Substitutions in a minibinder against a bacterial heme-binding protein

The target was a heme-binding protein from bacteria, possibly a single domain of it.

Target sequence: MKRILFLALTLPLLLAHPAKAQLPVKKVLTLEVVKKITAAAEAEAKKRGATVVIVVLDDGGRLLLLERLDDTQVASVEVGIGKARTAAIFRRPSKVFEDQVRDGRVAALALPGATPLQGGIPIEFEGKVIGAIGVSGNTPQEDEDIAKVGAASAGVAIGQFRAK

Starting binder, 78 residues: SPVSPQALEFIRRLVESESAKEFAAIGKEALEKITDPEDLRTVGQGILMLGLRHISQGDPDLEELLAETRRRLEELDS

Backbone model:
């Protein structure tokens, strides 16, 4: 009986540590990392013989880099931006919204800031969305596959700078 | 207001289209058959937004569809 009471007294002390109100810290994309992400997506597009616009945005949907490969149709600029913005501000692939429209959830057509077209992918690092990449210029699936190669390169690109 | 089954069916066909030519044909049919103003607004928004999926193909029937759709939506708002 006395030993059980002693254990109960120590447990409240561990739970009683005051929580400090602190601002969260987040990692942000730098231009150096964005250039490596864009280069990975560009290399994949060139390997496929694809002409694309590649757009990288921060986690707030603000432009960090836009690259239009030569001979890519100019309409792909605004479409690529829209796909990337959708992935950035909603934290999910832009294809998710296209699927909602397909399923009869047509409100996604009017969702502010959304372009409900496949080809936008969140850039994730350590389980958090730190930006987004959008690709436009080819079939929707090819655009998304190129965007995924760019997004997947983020961990390698960040690791290369950590070694300083 | 709920969107009619007819309008939802056109939207599903537009999303599932695999070429600018197919998209343009479906969109033209929709503009000819839909008479309800709210259904036309919803399907017209779908044509303008989803048509961007095929815009890189440079198909003139798609471009004509997008222009006609803009005109029809502007007429609804006047």
């Amino acid at each position: 009986m006395k030993r059980i009471l002693f254990l109960a007294l120590t447990l409240p002390l561990l739970l009683a540590h005051p929580a400090k109100a602190q601002l969260p810290v987040k990692k942000v994309l730098t231009l150096e990392v964005v250039k490596k992400i864009t280069a990975a997506a560009e290399a994949e597009a060139k390997k496929r013989g694809a002409t694309v616009v590649i757009v990288v945005l921060d986690d707030g949907g603000r432009l960090l880099l836009l690259e239009r490969l030569d001979d890519t149709q100019v309409a792909s600029v605004e479409v690529g931006i829209g796909k990337a913005r959708t992935a950035a501000i909603f934290r999910r692939p832009s294809k998710v919204f296209e699927d909602q429209v397909r399923d009869g959830r047509v409100a996604a057509l009017a969702l502010p800031g959304a372009t409900p077209l496949q080809g936008g992918i969140p850039i994730e690092f350590e389980g958090k969305v730190i930006g987004a990449i959008g690709v436009s210029g080819n079939t929707p699936q090819e655009d998304e596959d190129i965007a995924k190669v760019g997004a997947a390169s983020a961990g390698v690109a960040i690791g290369q700078f950590r070694a300083k | 207001s709920p969107v009619s089954p007819q309008a939802l069916e056109f939207i599903r066909r537009l999303v599932e289209s695999e070429s600018a030519k197919e998209f343009a044909a479906i969109g033209k049919e929709a503009l000819e058959k839909i008479t309800d103003p709210e259904d036309l607004r919803t399907v017209g928004q779908g044509i303008l937004m989803l048509g961007l999926r095929h815009i890189s193909q440079g198909d003139p029937d798609l471009e004509e569809l997008l222009a006609e759709t803009r005109r029809r939506l502007e007429e609804l708002d006047s």

The target site combined helical residues, including A75, V79, E98, V101, R102, V106, L109 and P140, with loop residues such as Q73, G104, T115, P116, L117 and G137. The binder met it with helices 1 and 3. All structures, gains and losses described here were computational estimates, not measurements. Each step modified the reference, meaning the best design up to that point, and was compared with it.

The first step was S56T in binder helix 3, where the serine made hydrogen bonds involving target Q73 and the backbone of G137. Once S56T was introduced, the binder was predicted to become weaker. Threonine rested against Q73 without those bonds, suggesting that its extra methyl group fitted poorly beside the loops.

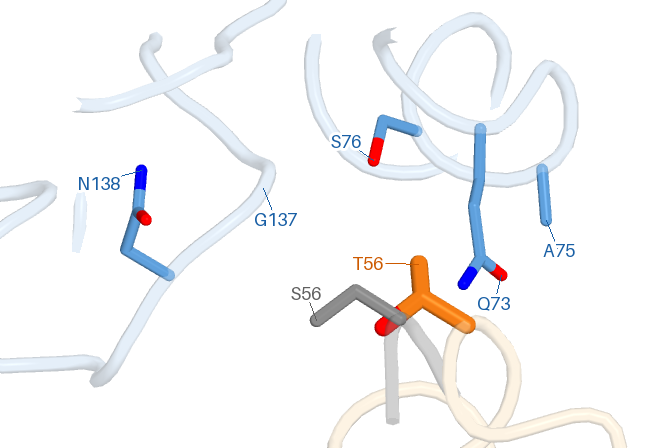
S56T near target Q73, G137 and N138, with the old side chain gray, the new one orange and target residues blue. In every panel, a dashed line is a polar contact in that particular model; only those that persist from model to model count as bonds in the text.

L52Y replaced a helix 3 leucine that lay against target V79. It made for a worse binder in the model. Tyrosine kept V79 and reached A75, while binder R53 picked up target L117. Despite the added contact, a large ring with a polar tip apparently suited this nonpolar patch less well.

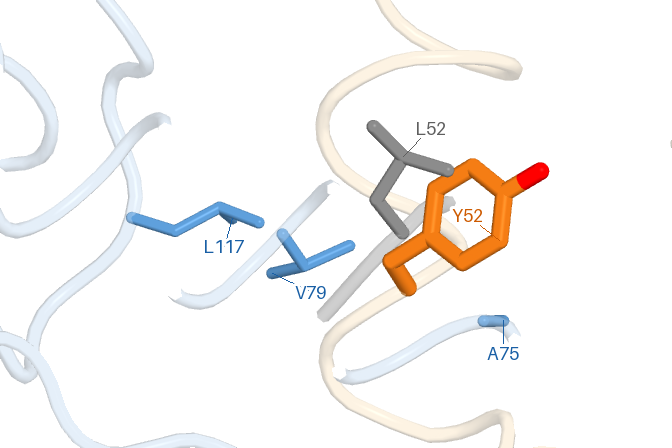
L52Y beside target A75, V79 and L117.

In helix 1, L8F changed the leucine resting on target G104. The change was predicted to hurt binding severely. Phenylalanine only grazed target V101 and R102, and binder V15 lost V101. Glycine leaves the backbone exposed, and the rigid ring probably could not settle against it as leucine had.

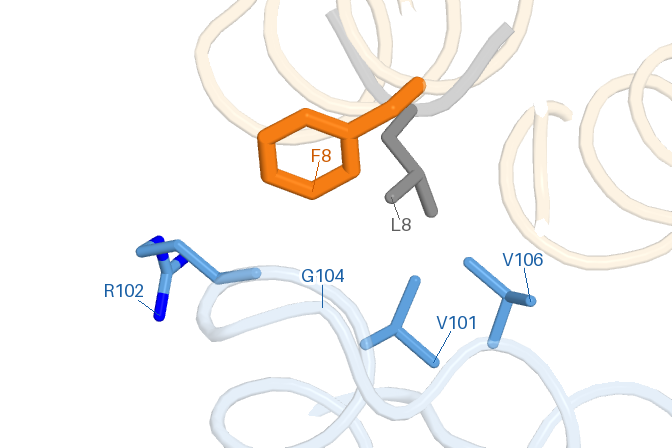
L8F with target V101, R102, G104 and V106.

E63R+L65A altered two helix 4 residues, neither in lasting contact with the target. This binder was computed to outbind the reference and took its place. The new residues also stayed off the target, although binder M49 gained target L109. Any benefit was presumably indirect, and could not be assigned to either substitution.

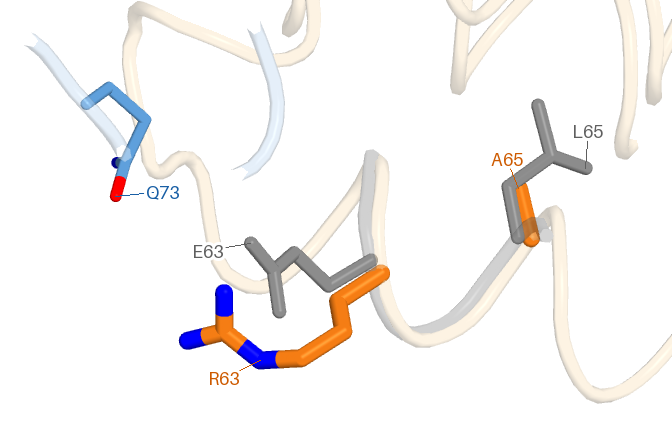
E63R+L65A, shown with target Q73.

V15R put arginine where a helix 1 valine touched target V101 and R102. The variant was predicted to be a far weaker binder, and it could not be placed reliably on the target. A long, positive side chain next to R102 may have brought both crowding and repulsion.

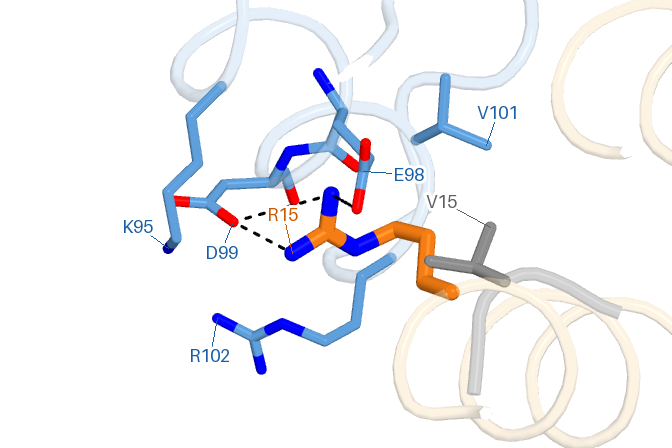
V15R near target E98, V101 and R102.

R53V removed a helix 3 arginine that formed a salt bridge with target E98 and leaned on P140. For modelled binding, it was harmful. Valine touched L117 and P140 but could not pair with E98, and binder L50 and S56 lost their packing on L109 and G137, respectively. Nonpolar contact seemed a poor trade for the charge pair.

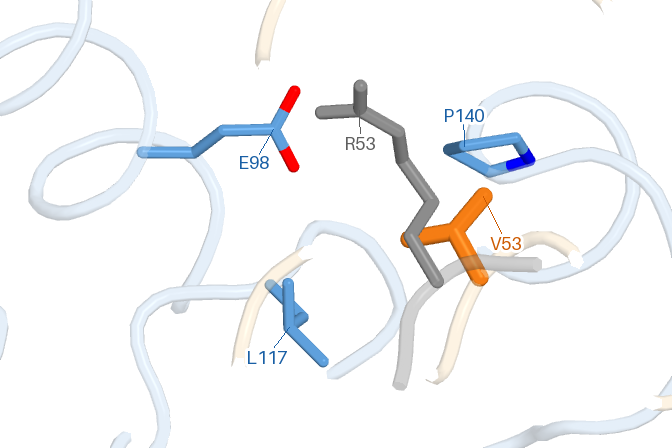
R53V among target E98, L117 and P140.

E16D shortened a helix 1 glutamate that only brushed target R102. With it, the binder became tighter by prediction, and this design became the reference. Aspartate formed a salt bridge with R102, probably because the shorter chain held its carboxylate in a better position. Binder L52 and R53 also gained L117, and R53 lay closer against E98, while V15 lost V101.

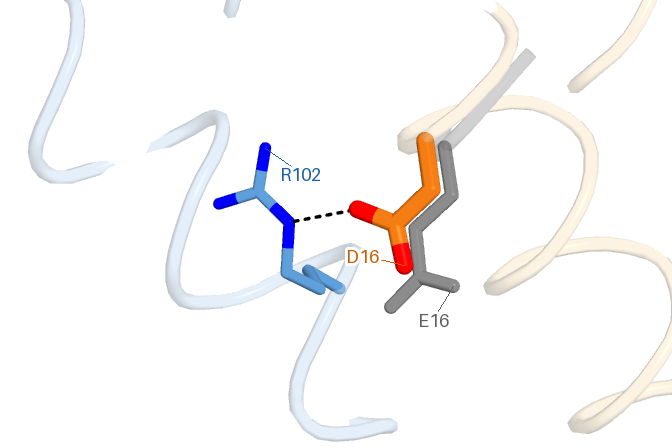
E16D next to target R102.

D16R+M49F changed both that aspartate, paired with R102, and a helix 3 methionine spread across target L109, T115 and P116. Together they made for a much worse binder in the calculation, with no dependable bound arrangement. Arginine could have repelled R102, and phenylalanine could have been too rigid for methionine's place, but their effects were not separated.

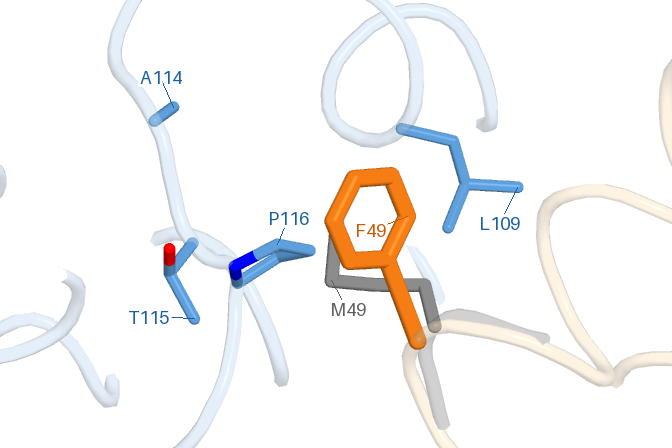
M49F beside target L109, A114, T115 and P116.

L8Q returned to the leucine on target G104. The change was expected to hurt binding. Glutamine stayed on G104 and added a hydrogen bond to the R102 backbone, while binder V3 reached V106. The new bond probably did not repay the cost of taking a polar amide out of water and giving up leucine's hydrophobic surface.

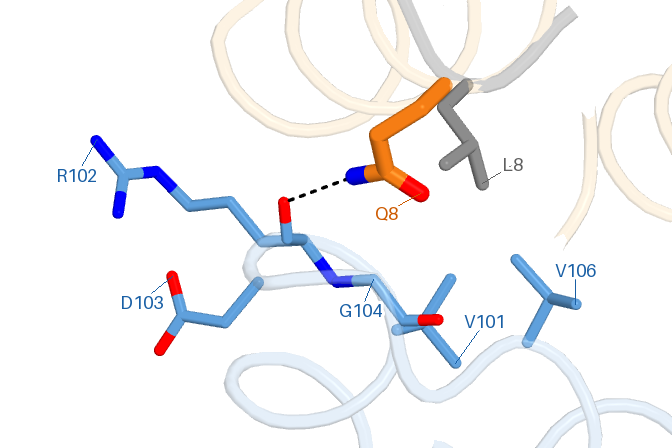
L8Q near target R102, G104 and V106.

R53K exchanged the arginine that paired with target E98 and touched L117 and P140, but also sat near the positive R102. The binder with R53K outbound the reference in the model and was carried forward. Lysine kept the salt bridge and P140, although both it and binder L52 were now off L117. It no longer sat close to R102, so reduced repulsion was a plausible explanation.

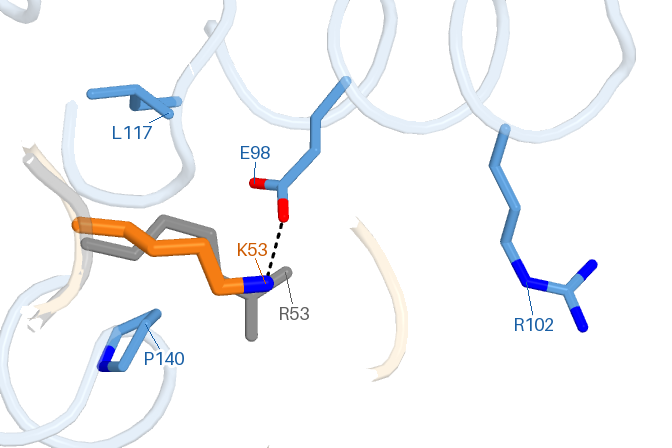
R53K with target E98, R102, L117 and P140.

I11V+L52V trimmed a helix 1 isoleucine touching target V101 and V106, along with the leucine on V79. Set against the reference, this variant was predicted to bind much more weakly. Binder V11 kept only V106, and V52 stayed on V79. Although V15 regained V101 and S56 touched Q73, binder M49, K53 and I55 lost T115, P140 and A75, respectively. The smaller side chains may have loosened the fit, with neither singled out as the cause.

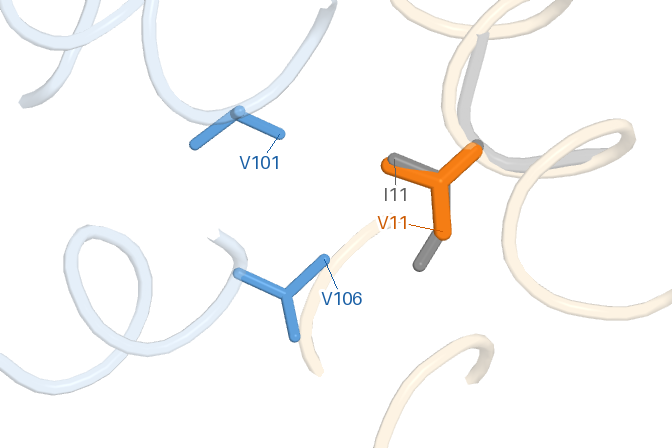
I11V beside target V101 and V106.

L52A cut back the same leucine on target V79, this time alone. It was computed to be harmful to binding. Alanine scarcely reached V79 or L117. Taken with the tyrosine result, this suggested a patch that needed filling by a side chain of about leucine's size.

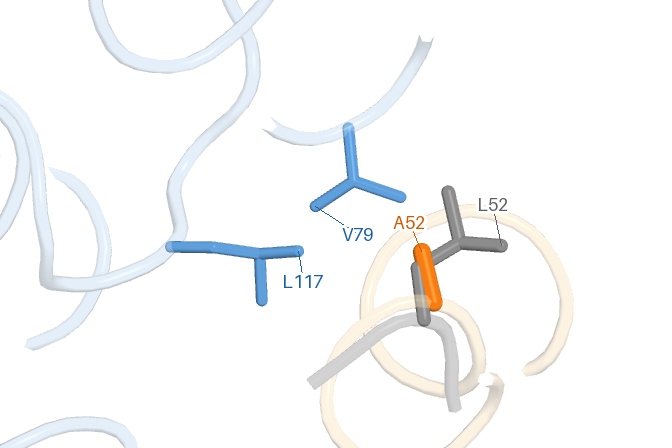
L52A near target V79 and L117.

D16K reversed the charge of the aspartate that lay against target R102 in a salt bridge. Once it was introduced, the modelled binder became weaker. Lysine found no steady partner on the target, as might be expected of a positive group facing an arginine.

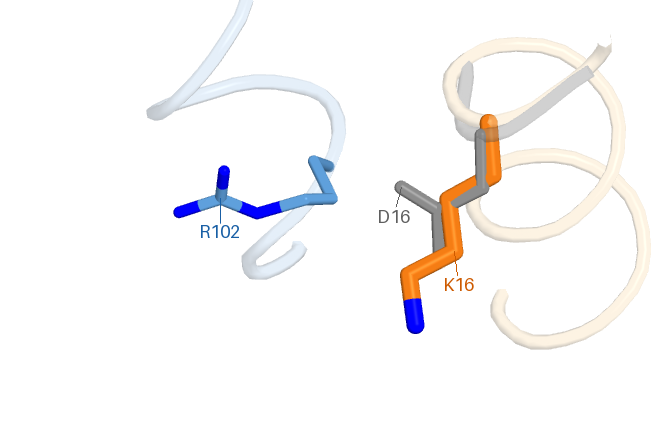
D16K next to target R102.

K53I replaced the lysine that paired with target E98 and touched P140. It made for a worse predicted binder. Isoleucine contacted L117 and P140, and binder L52 regained L117, but the salt bridge was gone. As with valine, hydrophobic contact apparently could not stand in for the positive charge.

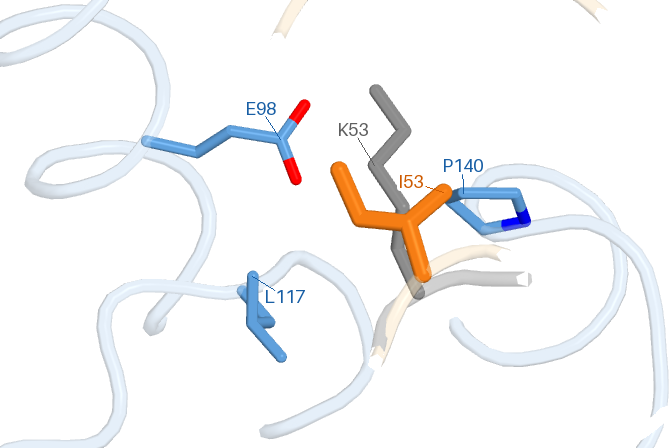
K53I among target E98, L117 and P140.

L8A+D16N changed the leucine on target G104 and the aspartate paired with R102. The pair was predicted to hurt binding greatly. Alanine lost touch with the target, while asparagine kept a hydrogen bond and packing with R102 but no salt bridge. Binder I11 gained L109, V15 shifted from E98 to V101, T42 lost V106, and K53 came near R102. Both the lost hydrophobic contact and the lost charge could have contributed.

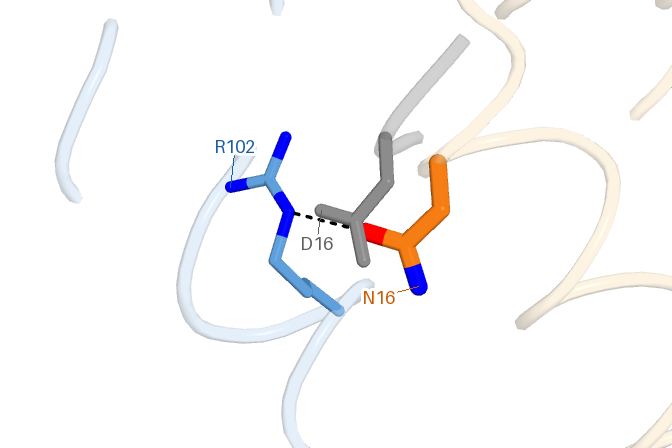
D16N beside target R102.

The best design overall carried E16D+R53K+E63R+L65A. It was predicted to bind far better than the starting binder, with a confidently modelled interface.

Final sequence: SPVSPQALEFIRRLVDSESAKEFAAIGKEALEKITDPEDLRTVGQGILMLGLKHISQGDPDLREALAETRRRLEELDS

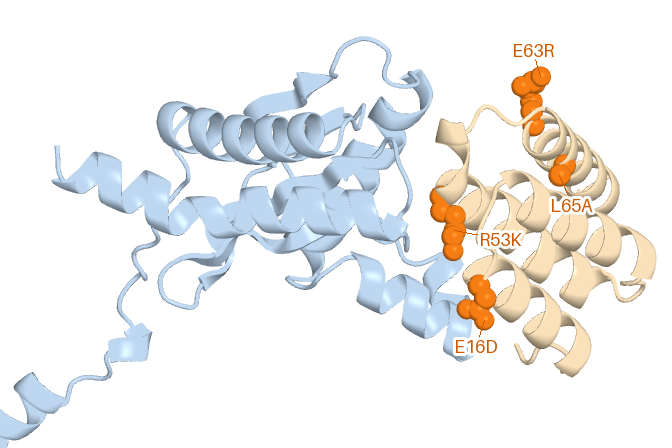
The final complex, with the target pale blue, the binder pale orange and side chains that differ from the start as orange spheres.

The predictions favored a mostly hydrophobic interface with well-placed charges. On binder helix 1, that meant leucine at 8 against target G104, valine at 15 by E98 and R102, and a short acid at 16 to pair with R102. On helix 3, it meant leucine at 52 on V79, lysine at 53 to pair with E98, and a small serine at 56 bonding to the G137 backbone. Binder I11, T42, M49, L50 and I55 completed the surface over target V101, V106, L109, T115, P116 and A75, although none was varied alone.

The predictions disfavored positive charge at binder positions 15 and 16, aromatic rings at 8 and 52, glutamine at 8, alanine at 52, nonpolar replacements at 53 and threonine at 56. Extra contacts alone did not make a better predicted binder; size and charge had to suit the target residues opposite.